Biochemist: The target is a LytTr DNA-binding domain protein from Prevotellaceae, and the binder is a nanobody, numbered sequentially along its chain.

Target sequence: MENKLCFSVYGELYVVDLDRMLYFEADDHYTHVYYSSGTHFMIPFGLAKVEAALSNKGRAGDAFLRLGRKYIVNIRRVFHVNAVKQVAVLADDHGTNYTLRLPKPVLRMLMEDISGKPQITTTQS

Starting nanobody: QLQLVESGGGLVQAGGSMRLSCAASRNLFGMSLGWHRQAPGKQRELVAKILNELEYYADSVKGRFTISRDNTKNTVYLQMNSLKVEDTAVYYCAAVDLRIAERYWGQGTQVTVSS

Folding the sequences together gives this model.
Amino acid sequence: MENKLCFSVYGELYVVDLDRMLYFEADDHYTHVYYSSGTHFMIPFGLAKVEAALSNKGRAGDAFLRLGRKYIVNIRRVFHVNAVKQVAVLADDHGTNYTLRLPKPVLRMLMEDISGKPQITTTQS
Amino acid sequence: QLQLVESGGGLVQAGGSMRLSCAASRNLFGMSLGWHRQAPGKQRELVAKILNELEYYADSVKGRFTISRDNTKNTVYLQMNSLKVEDTAVYYCAAVDLRIAERYWGQGTQVTVSS
């Protein structure tokens, strides 16, 4: 299934449906999986393994963007970015907001990429 | 740690077409990818950018240039059609890694459009 991530560990199979993804969040050796339905569960694999699996999914993986060291997000679900407050906000299908705390440099670069504006070279004197 | 190498530039007549390629040294997953250009005496400007399925084009190239990516080959492309003399520039591939807020540039490839 092109739009599913599968993780095997002895005697277990974890299946993550990419069509339902809101975001992933690192928790040490675990990853929180948040679906757009509001469903939340953990998988016993760190975010680096999730990233590696996504990199092998071709176009299905292209919807996902690393944000800082703790998050992989579905970029289509980002509704608000505030670099001063250091947050990015996603909403699920029920209108519940999820506020992700992120470093200011990450958010400034995200804002440039989402808006389509070029990187601005400061000319202040 | 990320190397980007452009190819495909050269001399082309106005009205012609050219395709630029940018090969990456590792997987480009989760990165914003783009092409910039710098004409002599001018500042580097964004030409096209692809973030997931979203494409952005500068007004001066919209309808003539197309950005695309092939993640299985770690490559991003710029198809340039209906080239004009004012498109003459060094074209640079760029990648943005939002994990660590880093931007990477290729060495550039010269595109020269003759009248």
């Amino acid at each position: 299934m092109e739009n599913k991530l599968c993780f095997s560990v002895y005697g277990e199979l974890y299946v993550v449906d990419l069509d339902r993804m809101l975001y992933f969040e690192a928790d040490d050796h675990y990853t929180h999986v948040y679906y757009s339905s509001g469903t939340h569960f953990m998988i016993p694999f760190g975010l680096a393994k999730v990233e590696a699996a996504l990199s092998n999914k071709g176009r299905a993986g292209d919807a996902f963007l690393r944000l800082g060291r703790k998050y992989i997000v579905n970029i289509r679900r980002v509704f608000h970015v505030n670099a001063v407050k250091q947050v990015a906000v996603l909403a699920d299908d029920h209108g519940t907001n999820y506020t992700l705390r992120l470093p200011k440099p990450v958010l400034r670069m995200l804002m440039e990429d989402i808006s389509g504006k070029p990187q601005i070279t400061t000319t202040q004197s | 740690q990320l190397q980007l190498v452009e190819s495909g530039g050269g001399l082309v007549q106005a009205g012609g077409s050219m395709r630029l390629s940018c090969a990456a040294s590792r997987n480009l997953f989760g990165m914003s990818l783009g092409w910039h250009r710098q004409a002599p005496g001018k500042q580097r400007e964004l030409v096209a950018k692809i973030l997931n399925e979203l494409e952005y084009y500068a007004d001066s190239v919209k309808g003539r240039f197309t950005i695309s990516r092939d993640n299985t080959k770690n490559t991003v492309y710029l198809q340039m059609n209906s080239l004009k003399v004012e498109d003459t520039a060094v074209y640079y591939c760029a990648a943005v890694d939002l994990r660590i807020a880093e931007r990477y540039w290729g060495q550039g490839t010269q595109v020269t459009v003759s009248s």

Where is the site?

Structural biologist: It spans the target's strand from F64 to L67, the loop after it, and nearby helices, including the one from P105 to S115. The nanobody meets it with all three CDR loops. Every structure and outcome here is an in silico prediction, based on how a model rates the interface, and none is measured.

Biochemist: Each step is compared with the best design so far. What does A101→S do to the starting nanobody?

Structural biologist: Predicted affinity decreases. A101, in CDR3, rests against the target's P105 and V106. A hydroxyl may suit that nonpolar patch poorly, but the variant cannot be placed reliably, so its contacts are unknown.

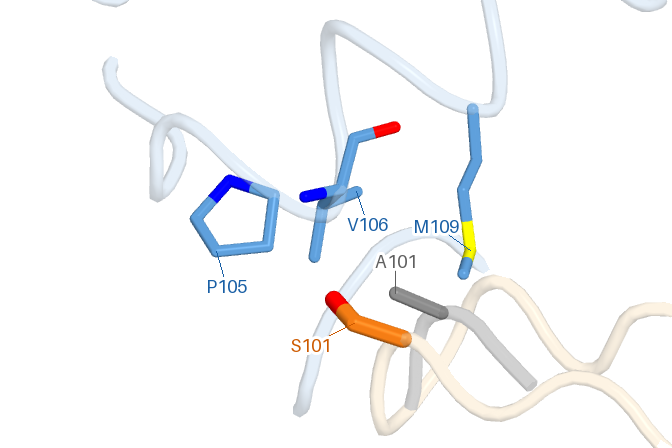
A101→S, with the old side chain in gray, the new one in orange, and target residues P105, V106 and M109 in blue. Throughout, dashed lines are the polar contacts of just the one model drawn; the text follows the consensus of the predictions, so the two can differ.

Biochemist: What about S32→Y, in CDR1?

Structural biologist: It ranks lower. The serine hydrogen-bonds to the target's D113. Tyrosine also has a hydroxyl, but on a far bulkier side chain, so crowding is plausible, though there is no dependable structure to show it.

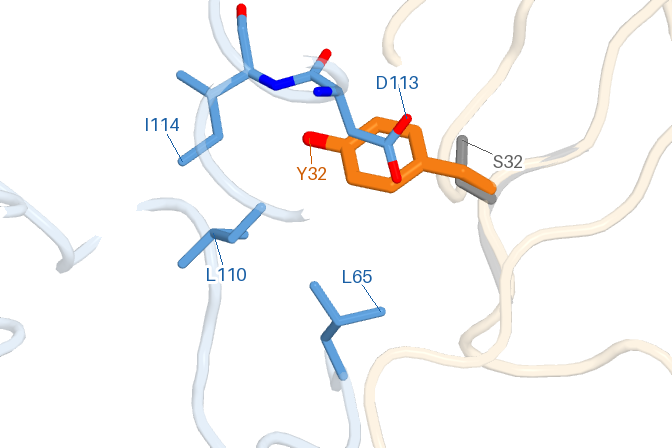
S32→Y, laid onto the earlier design's pose, beside target residues L65, L110, D113 and I114.

Biochemist: And G30→R/R99→Q together?

Structural biologist: The pair comes out behind in the prediction. G30 in CDR1 only grazes the target's L65 and R66, while R99 in CDR3 lies against its R66, G68 and R69. Glutamine removes a positive charge close to target R66, yet no net benefit appears. The binding mode is uncertain, and neither mutation can be blamed alone.

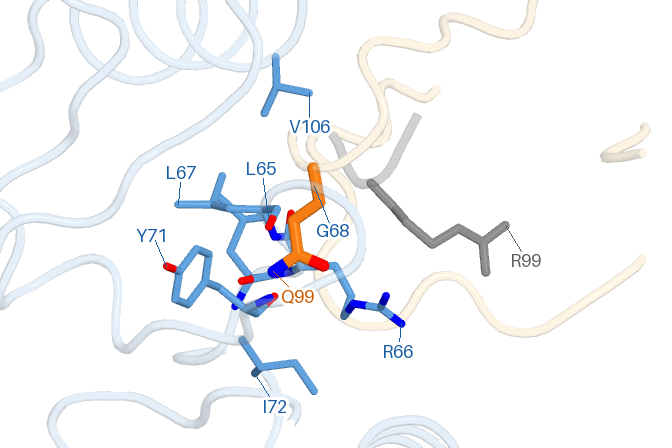
R99→Q, laid onto the earlier design's pose, near target residues R66, L67 and G68.

Biochemist: How does R99→W/A101→H fare?

Structural biologist: It is a predicted loss, so the starting design stays. CDR3 now has rings where arginine meets the target's G68 and R69 and where alanine meets its P105 and V106. They may be too bulky, but no trustworthy pose emerges.

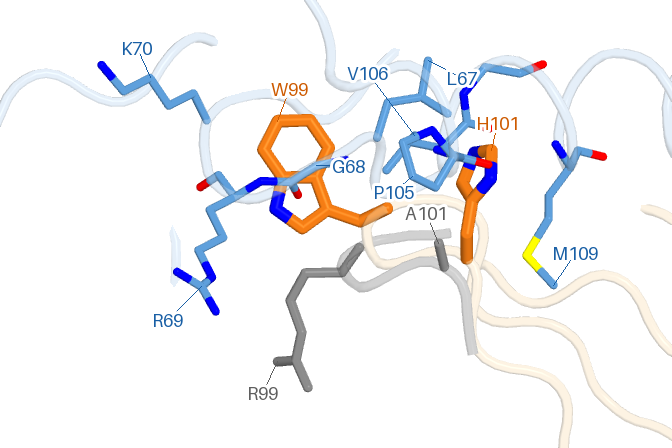
R99→W/A101→H, laid onto the earlier design's pose, with target residues G68, R69, P105 and V106.

Biochemist: What happens with N52→G, in CDR2?

Structural biologist: Predicted affinity increases greatly, and this becomes the best design so far. Asparagine leans on the target's D62, whereas glycine only brushes its D62, A63, L65 and I75. The gains lie elsewhere: binder G30 forms a backbone hydrogen bond with target R66, binder E53 meets target A63, and the nanobody's framework R69 reaches target D62, although binder L98 loses target L65. Glycine allows backbone angles that most residues disfavor, so it may let the loop and its neighbors settle better.

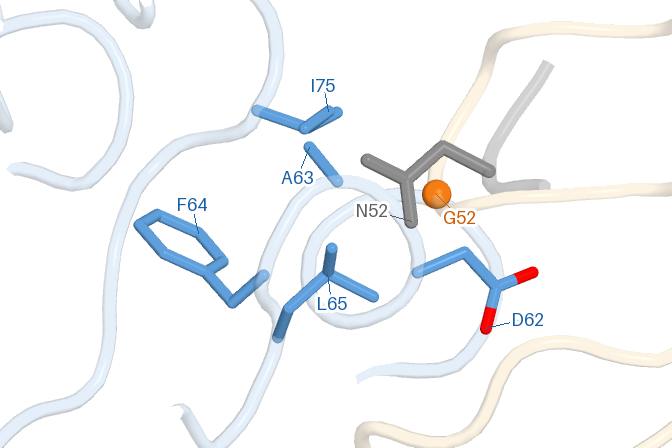
N52→G beside target residues D62, A63, L65 and I75.

Biochemist: With G52 in place, what comes of L51→I/Y56→R?

Structural biologist: A predicted gain, and both CDR2 mutations are carried forward. Isoleucine keeps the leucine's contacts with target L65, I75 and D113 but gives up L110 and I114. Binder Y56 has no stable partner by this stage, whereas arginine hydrogen-bonds to the backbone of target I114 and S115. Carbonyls exposed at a helix end generally suit arginine, though this step cannot divide the credit.

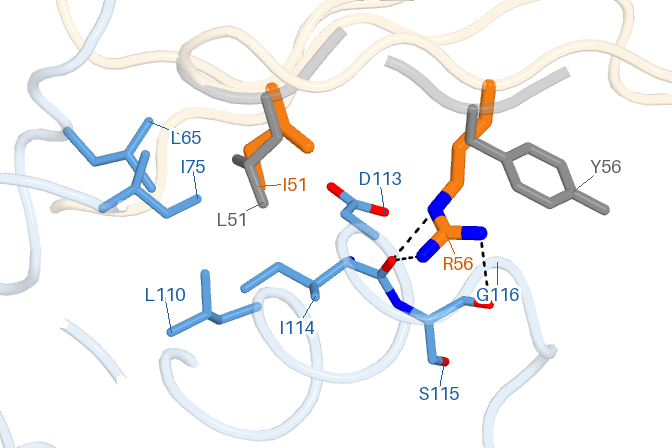
L51→I/Y56→R with target residues L65, I75, D113, I114 and S115.

Biochemist: What is the effect of E53→T?

Structural biologist: It is predicted to be tolerated, ranking about the same, and E53 stays. In CDR2, the glutamate forms a salt bridge with target R76 and touches target D62 and A63. Threonine keeps the A63 contact and hydrogen-bonds to R76, so a neutral polar partner seems sufficient.

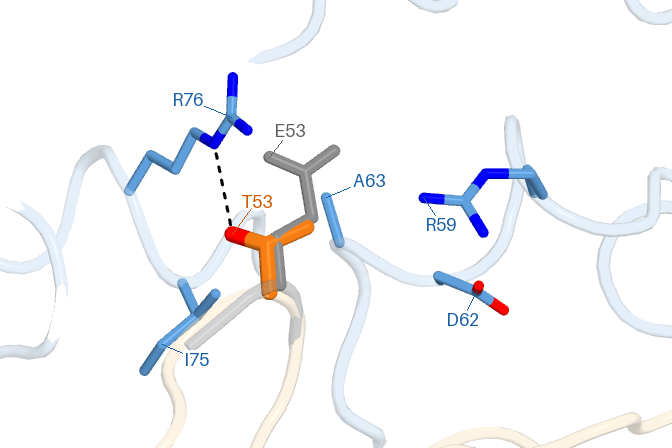
E53→T near target residues D62, A63 and R76.

Biochemist: And K49→A/V96→W?

Structural biologist: That ranks far lower. Alanine removes the salt bridge from K49, in CDR2, to the target's D113. In CDR3, tryptophan touches target M109 as valine does, but binder I51 loses target L65, and binder R99 loses a backbone hydrogen bond with target R66. The missing charge, the added bulk or both could be responsible.

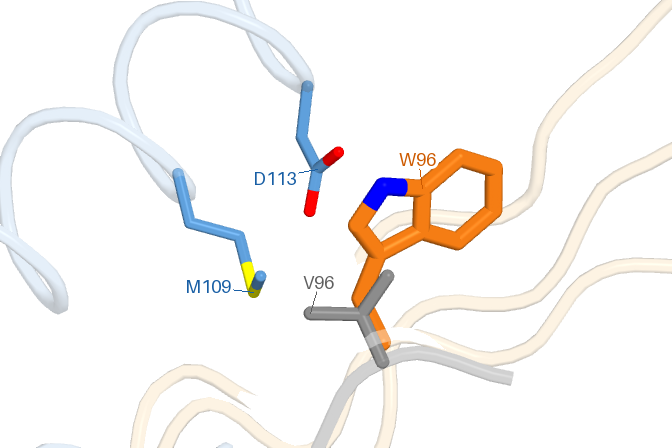
V96→W beside target residues M109 and D113.

Biochemist: How about L54→N in the nanobody?

Structural biologist: Predicted affinity decreases. This CDR2 leucine sits against the target's I114, while asparagine finds no lasting contact. Binder R56 gains a hydrogen bond to the backbone of target D113, but that apparently does not repay the lost hydrophobic packing.

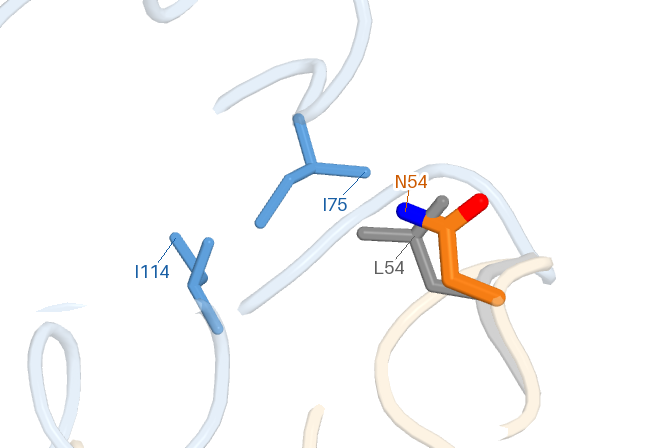
L54→N with target residues I75 and I114.

Biochemist: Where does E53→T/R56→Y land?

Structural biologist: It comes out behind in the prediction. Threonine again hydrogen-bonds to target R76, and tyrosine trades the arginine's bonds to the backbone of target I114 and S115 for packing against target K117. Since E53→T alone changes little, losing R56 is the likelier cause.

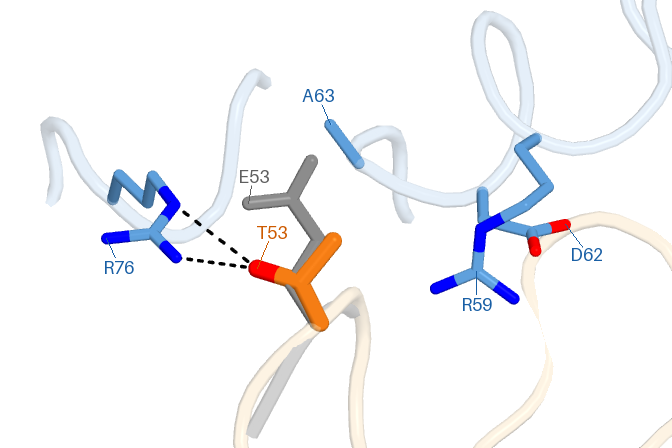
E53→T among target residues R59, D62, A63 and R76.

Biochemist: What does S32→G do?

Structural biologist: It is predicted to be damaging. Serine both hydrogen-bonds to and nestles against the target's D113, which glycine hardly reaches. With tyrosine also ranking lower, this position appears to want a small side chain that can donate a hydrogen bond.

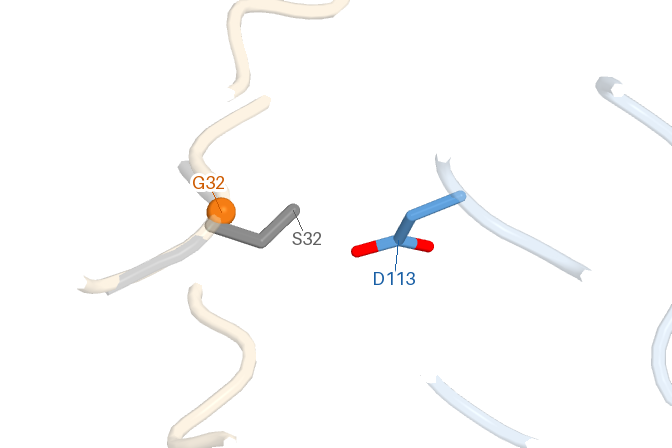
S32→G next to target residue D113.

Biochemist: And V96→I?

Structural biologist: It ranks lower. Both side chains touch the target's M109, but with isoleucine, binder S32 no longer packs against target D113. The extra carbon may nudge that neighboring contact apart.

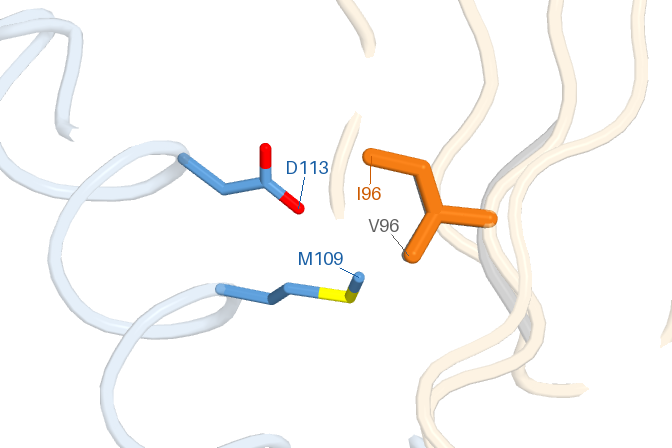
V96→I with target residues M109 and D113.

Biochemist: What is the outcome of S32→L/L98→T?

Structural biologist: A large predicted loss. L98 in CDR3 lies against the target's hydrophobic L67, M109 and L110. Threonine keeps L67 and the backbone bond with target G68, and adds a hydrogen bond to the backbone of target R66, but it loses M109 and L110. Leucine at binder position 32 reaches target L65 and L110 but gives up the hydrogen bond to target D113, and binder K49 loses its salt bridge there too. Either mutation could be costly.

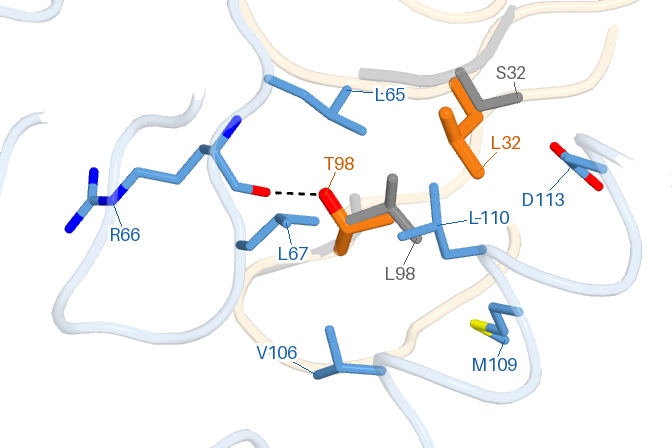
S32→L/L98→T amid target residues L65, R66, L67, M109, L110 and D113.

Biochemist: How does R56→Q compare?

Structural biologist: Predicted affinity decreases. Glutamine still hydrogen-bonds to the backbone of target I114, but no longer to S115. Arginine's reach and positive charge probably suit this helix end better, which agrees with the tyrosine result.

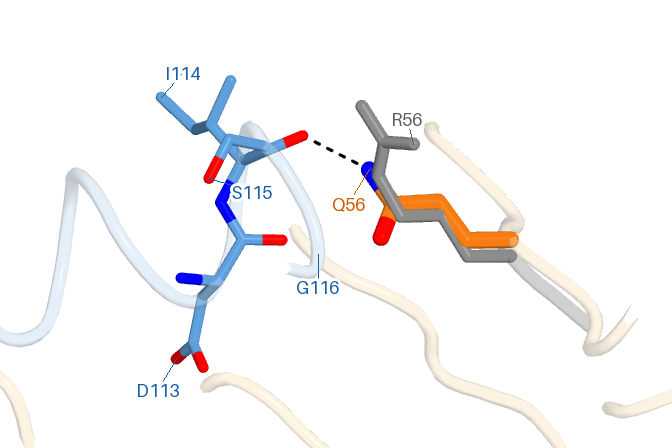
R56→Q near target residues I114, S115 and G116.

Biochemist: What about F29→Y/A101→Y?

Structural biologist: It ranks far lower. F29 in CDR1 is surrounded by the target's E51, L54, S55, F64 and I72. Tyrosine there hydrogen-bonds to the backbone of target G61 and F64 but stops packing against F64 and I72. The tyrosine at binder position 101 keeps target V106 and exchanges P105 for P103. The backbone bond between binder G30 and target R66 also disappears, suggesting that one or both larger side chains displace the loops.

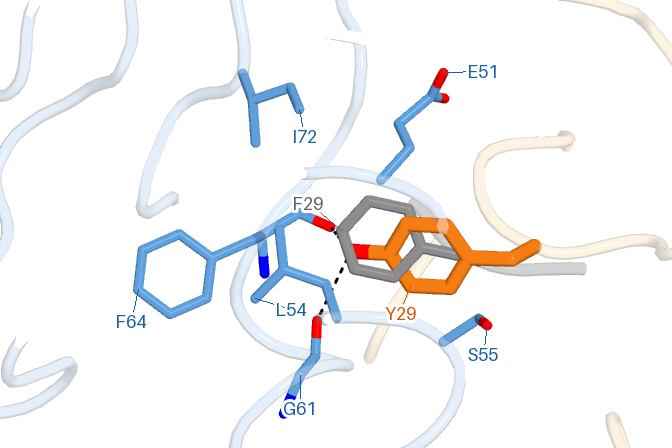
F29→Y among target residues E51, L54, S55, G61, F64 and I72.

Biochemist: And E53→K/V96→F?

Structural biologist: It is predicted to be severely damaging. Lysine puts a positive charge where glutamate pairs with target R76, and phenylalanine adds bulk where valine meets target M109. Repulsion and crowding are only inferences, since the variant has no reliable modelled position on the target.

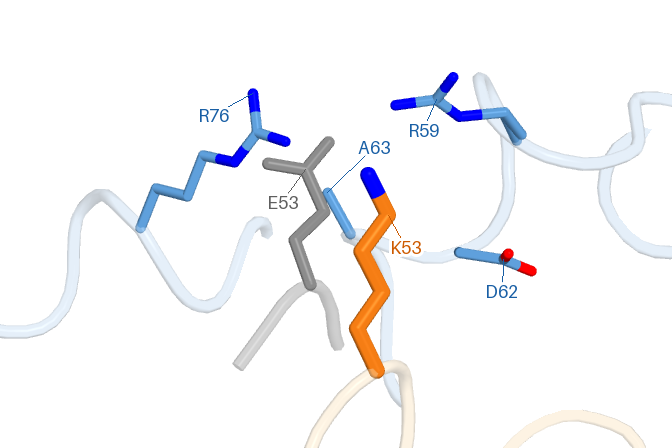
E53→K with target residues R59, D62, A63 and R76.

Biochemist: What happens with V96→D?

Structural biologist: It comes out ahead in the prediction and joins the best design so far. Aspartate keeps the contact with target M109 and adds one with target D113. That brings negative charges close together, so the contacts do not readily explain the gain. The binder's K49 and R103, which pair with D113, might offset the repulsion.

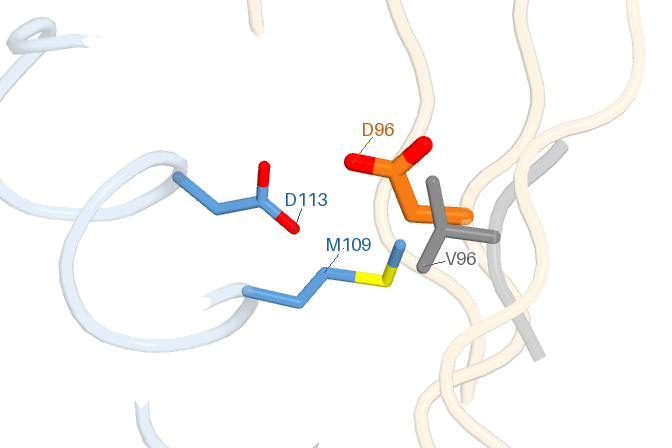
V96→D beside target residues M109 and D113.

Biochemist: With D96 in place, how does G30→S/L98→I do?

Structural biologist: It is a predicted loss, so neither mutation is kept. Serine touches target L65 and hydrogen-bonds to the backbone of target R66, replacing the glycine's backbone-to-backbone bond. Isoleucine holds on to target M109 and L110 but loses L65, L67 and the backbone bond with G68. Branching next to the backbone may fit this strand poorly, although the step does not isolate it.

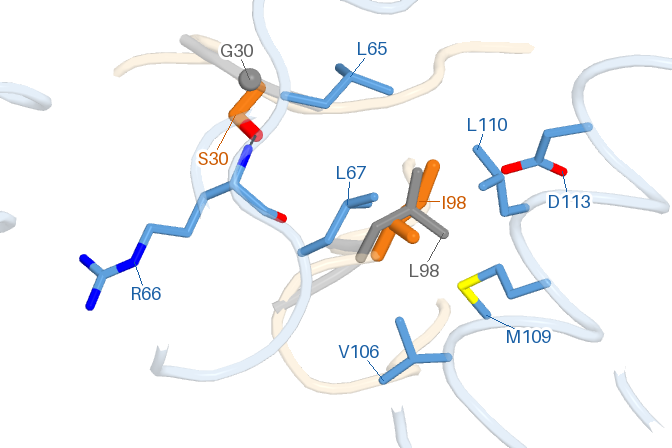
G30→S/L98→I with target residues L65, R66, L67, M109 and L110.

Biochemist: Which design is best overall?

Structural biologist: The one carrying L51→I/N52→G/Y56→R/V96→D. It ranks far higher than the start in predicted affinity, and its interface is modelled with confidence.

Final nanobody: QLQLVESGGGLVQAGGSMRLSCAASRNLFGMSLGWHRQAPGKQRELVAKIIGELERYADSVKGRFTISRDNTKNTVYLQMNSLKVEDTAVYYCAADDLRIAERYWGQGTQVTVSS

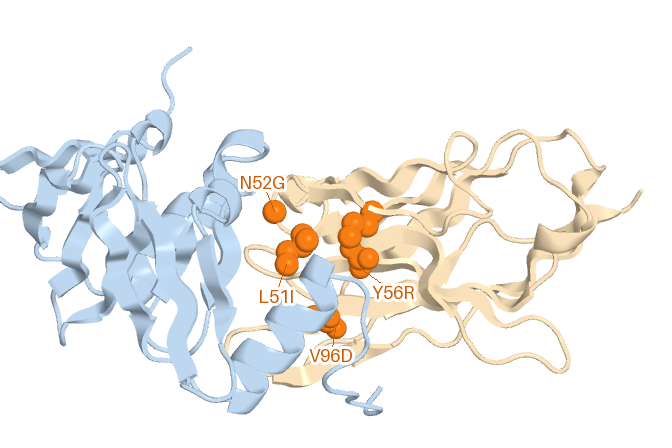
The whole final complex, with the target in pale blue, the binder in pale orange and the side chains that differ from the start as orange spheres.

Biochemist: So what does this target want from a binder?

Structural biologist: The predictions favor hydrophobic packing bordered by polar contacts. Binder F29 fits against target L54, F64 and I72, binder I51 against target L65 and I75, and binder L98 between the target's strand and its M109 and L110. Leucine also does better than asparagine at binder position 54, and the backbones of binder G30 and L98 bond to target R66 and G68.

Around that core, target D113 takes a hydrogen bond from a small serine at binder position 32 and salt bridges from binder K49 and R103. The predictions also favor glycine at binder position 52, arginine at 56 for the helix end, glutamate or threonine at 53 facing target R76, aspartate at 96 and alanine at 101.

They disfavor larger hydrophobic residues at 96, removing or enlarging the side chain at 32, and serine at 101. Variants that replace binder F29, G30, K49, L98 or R99, or put lysine at 53 or a ring at 101, also rank lower, but that evidence comes only from paired mutations.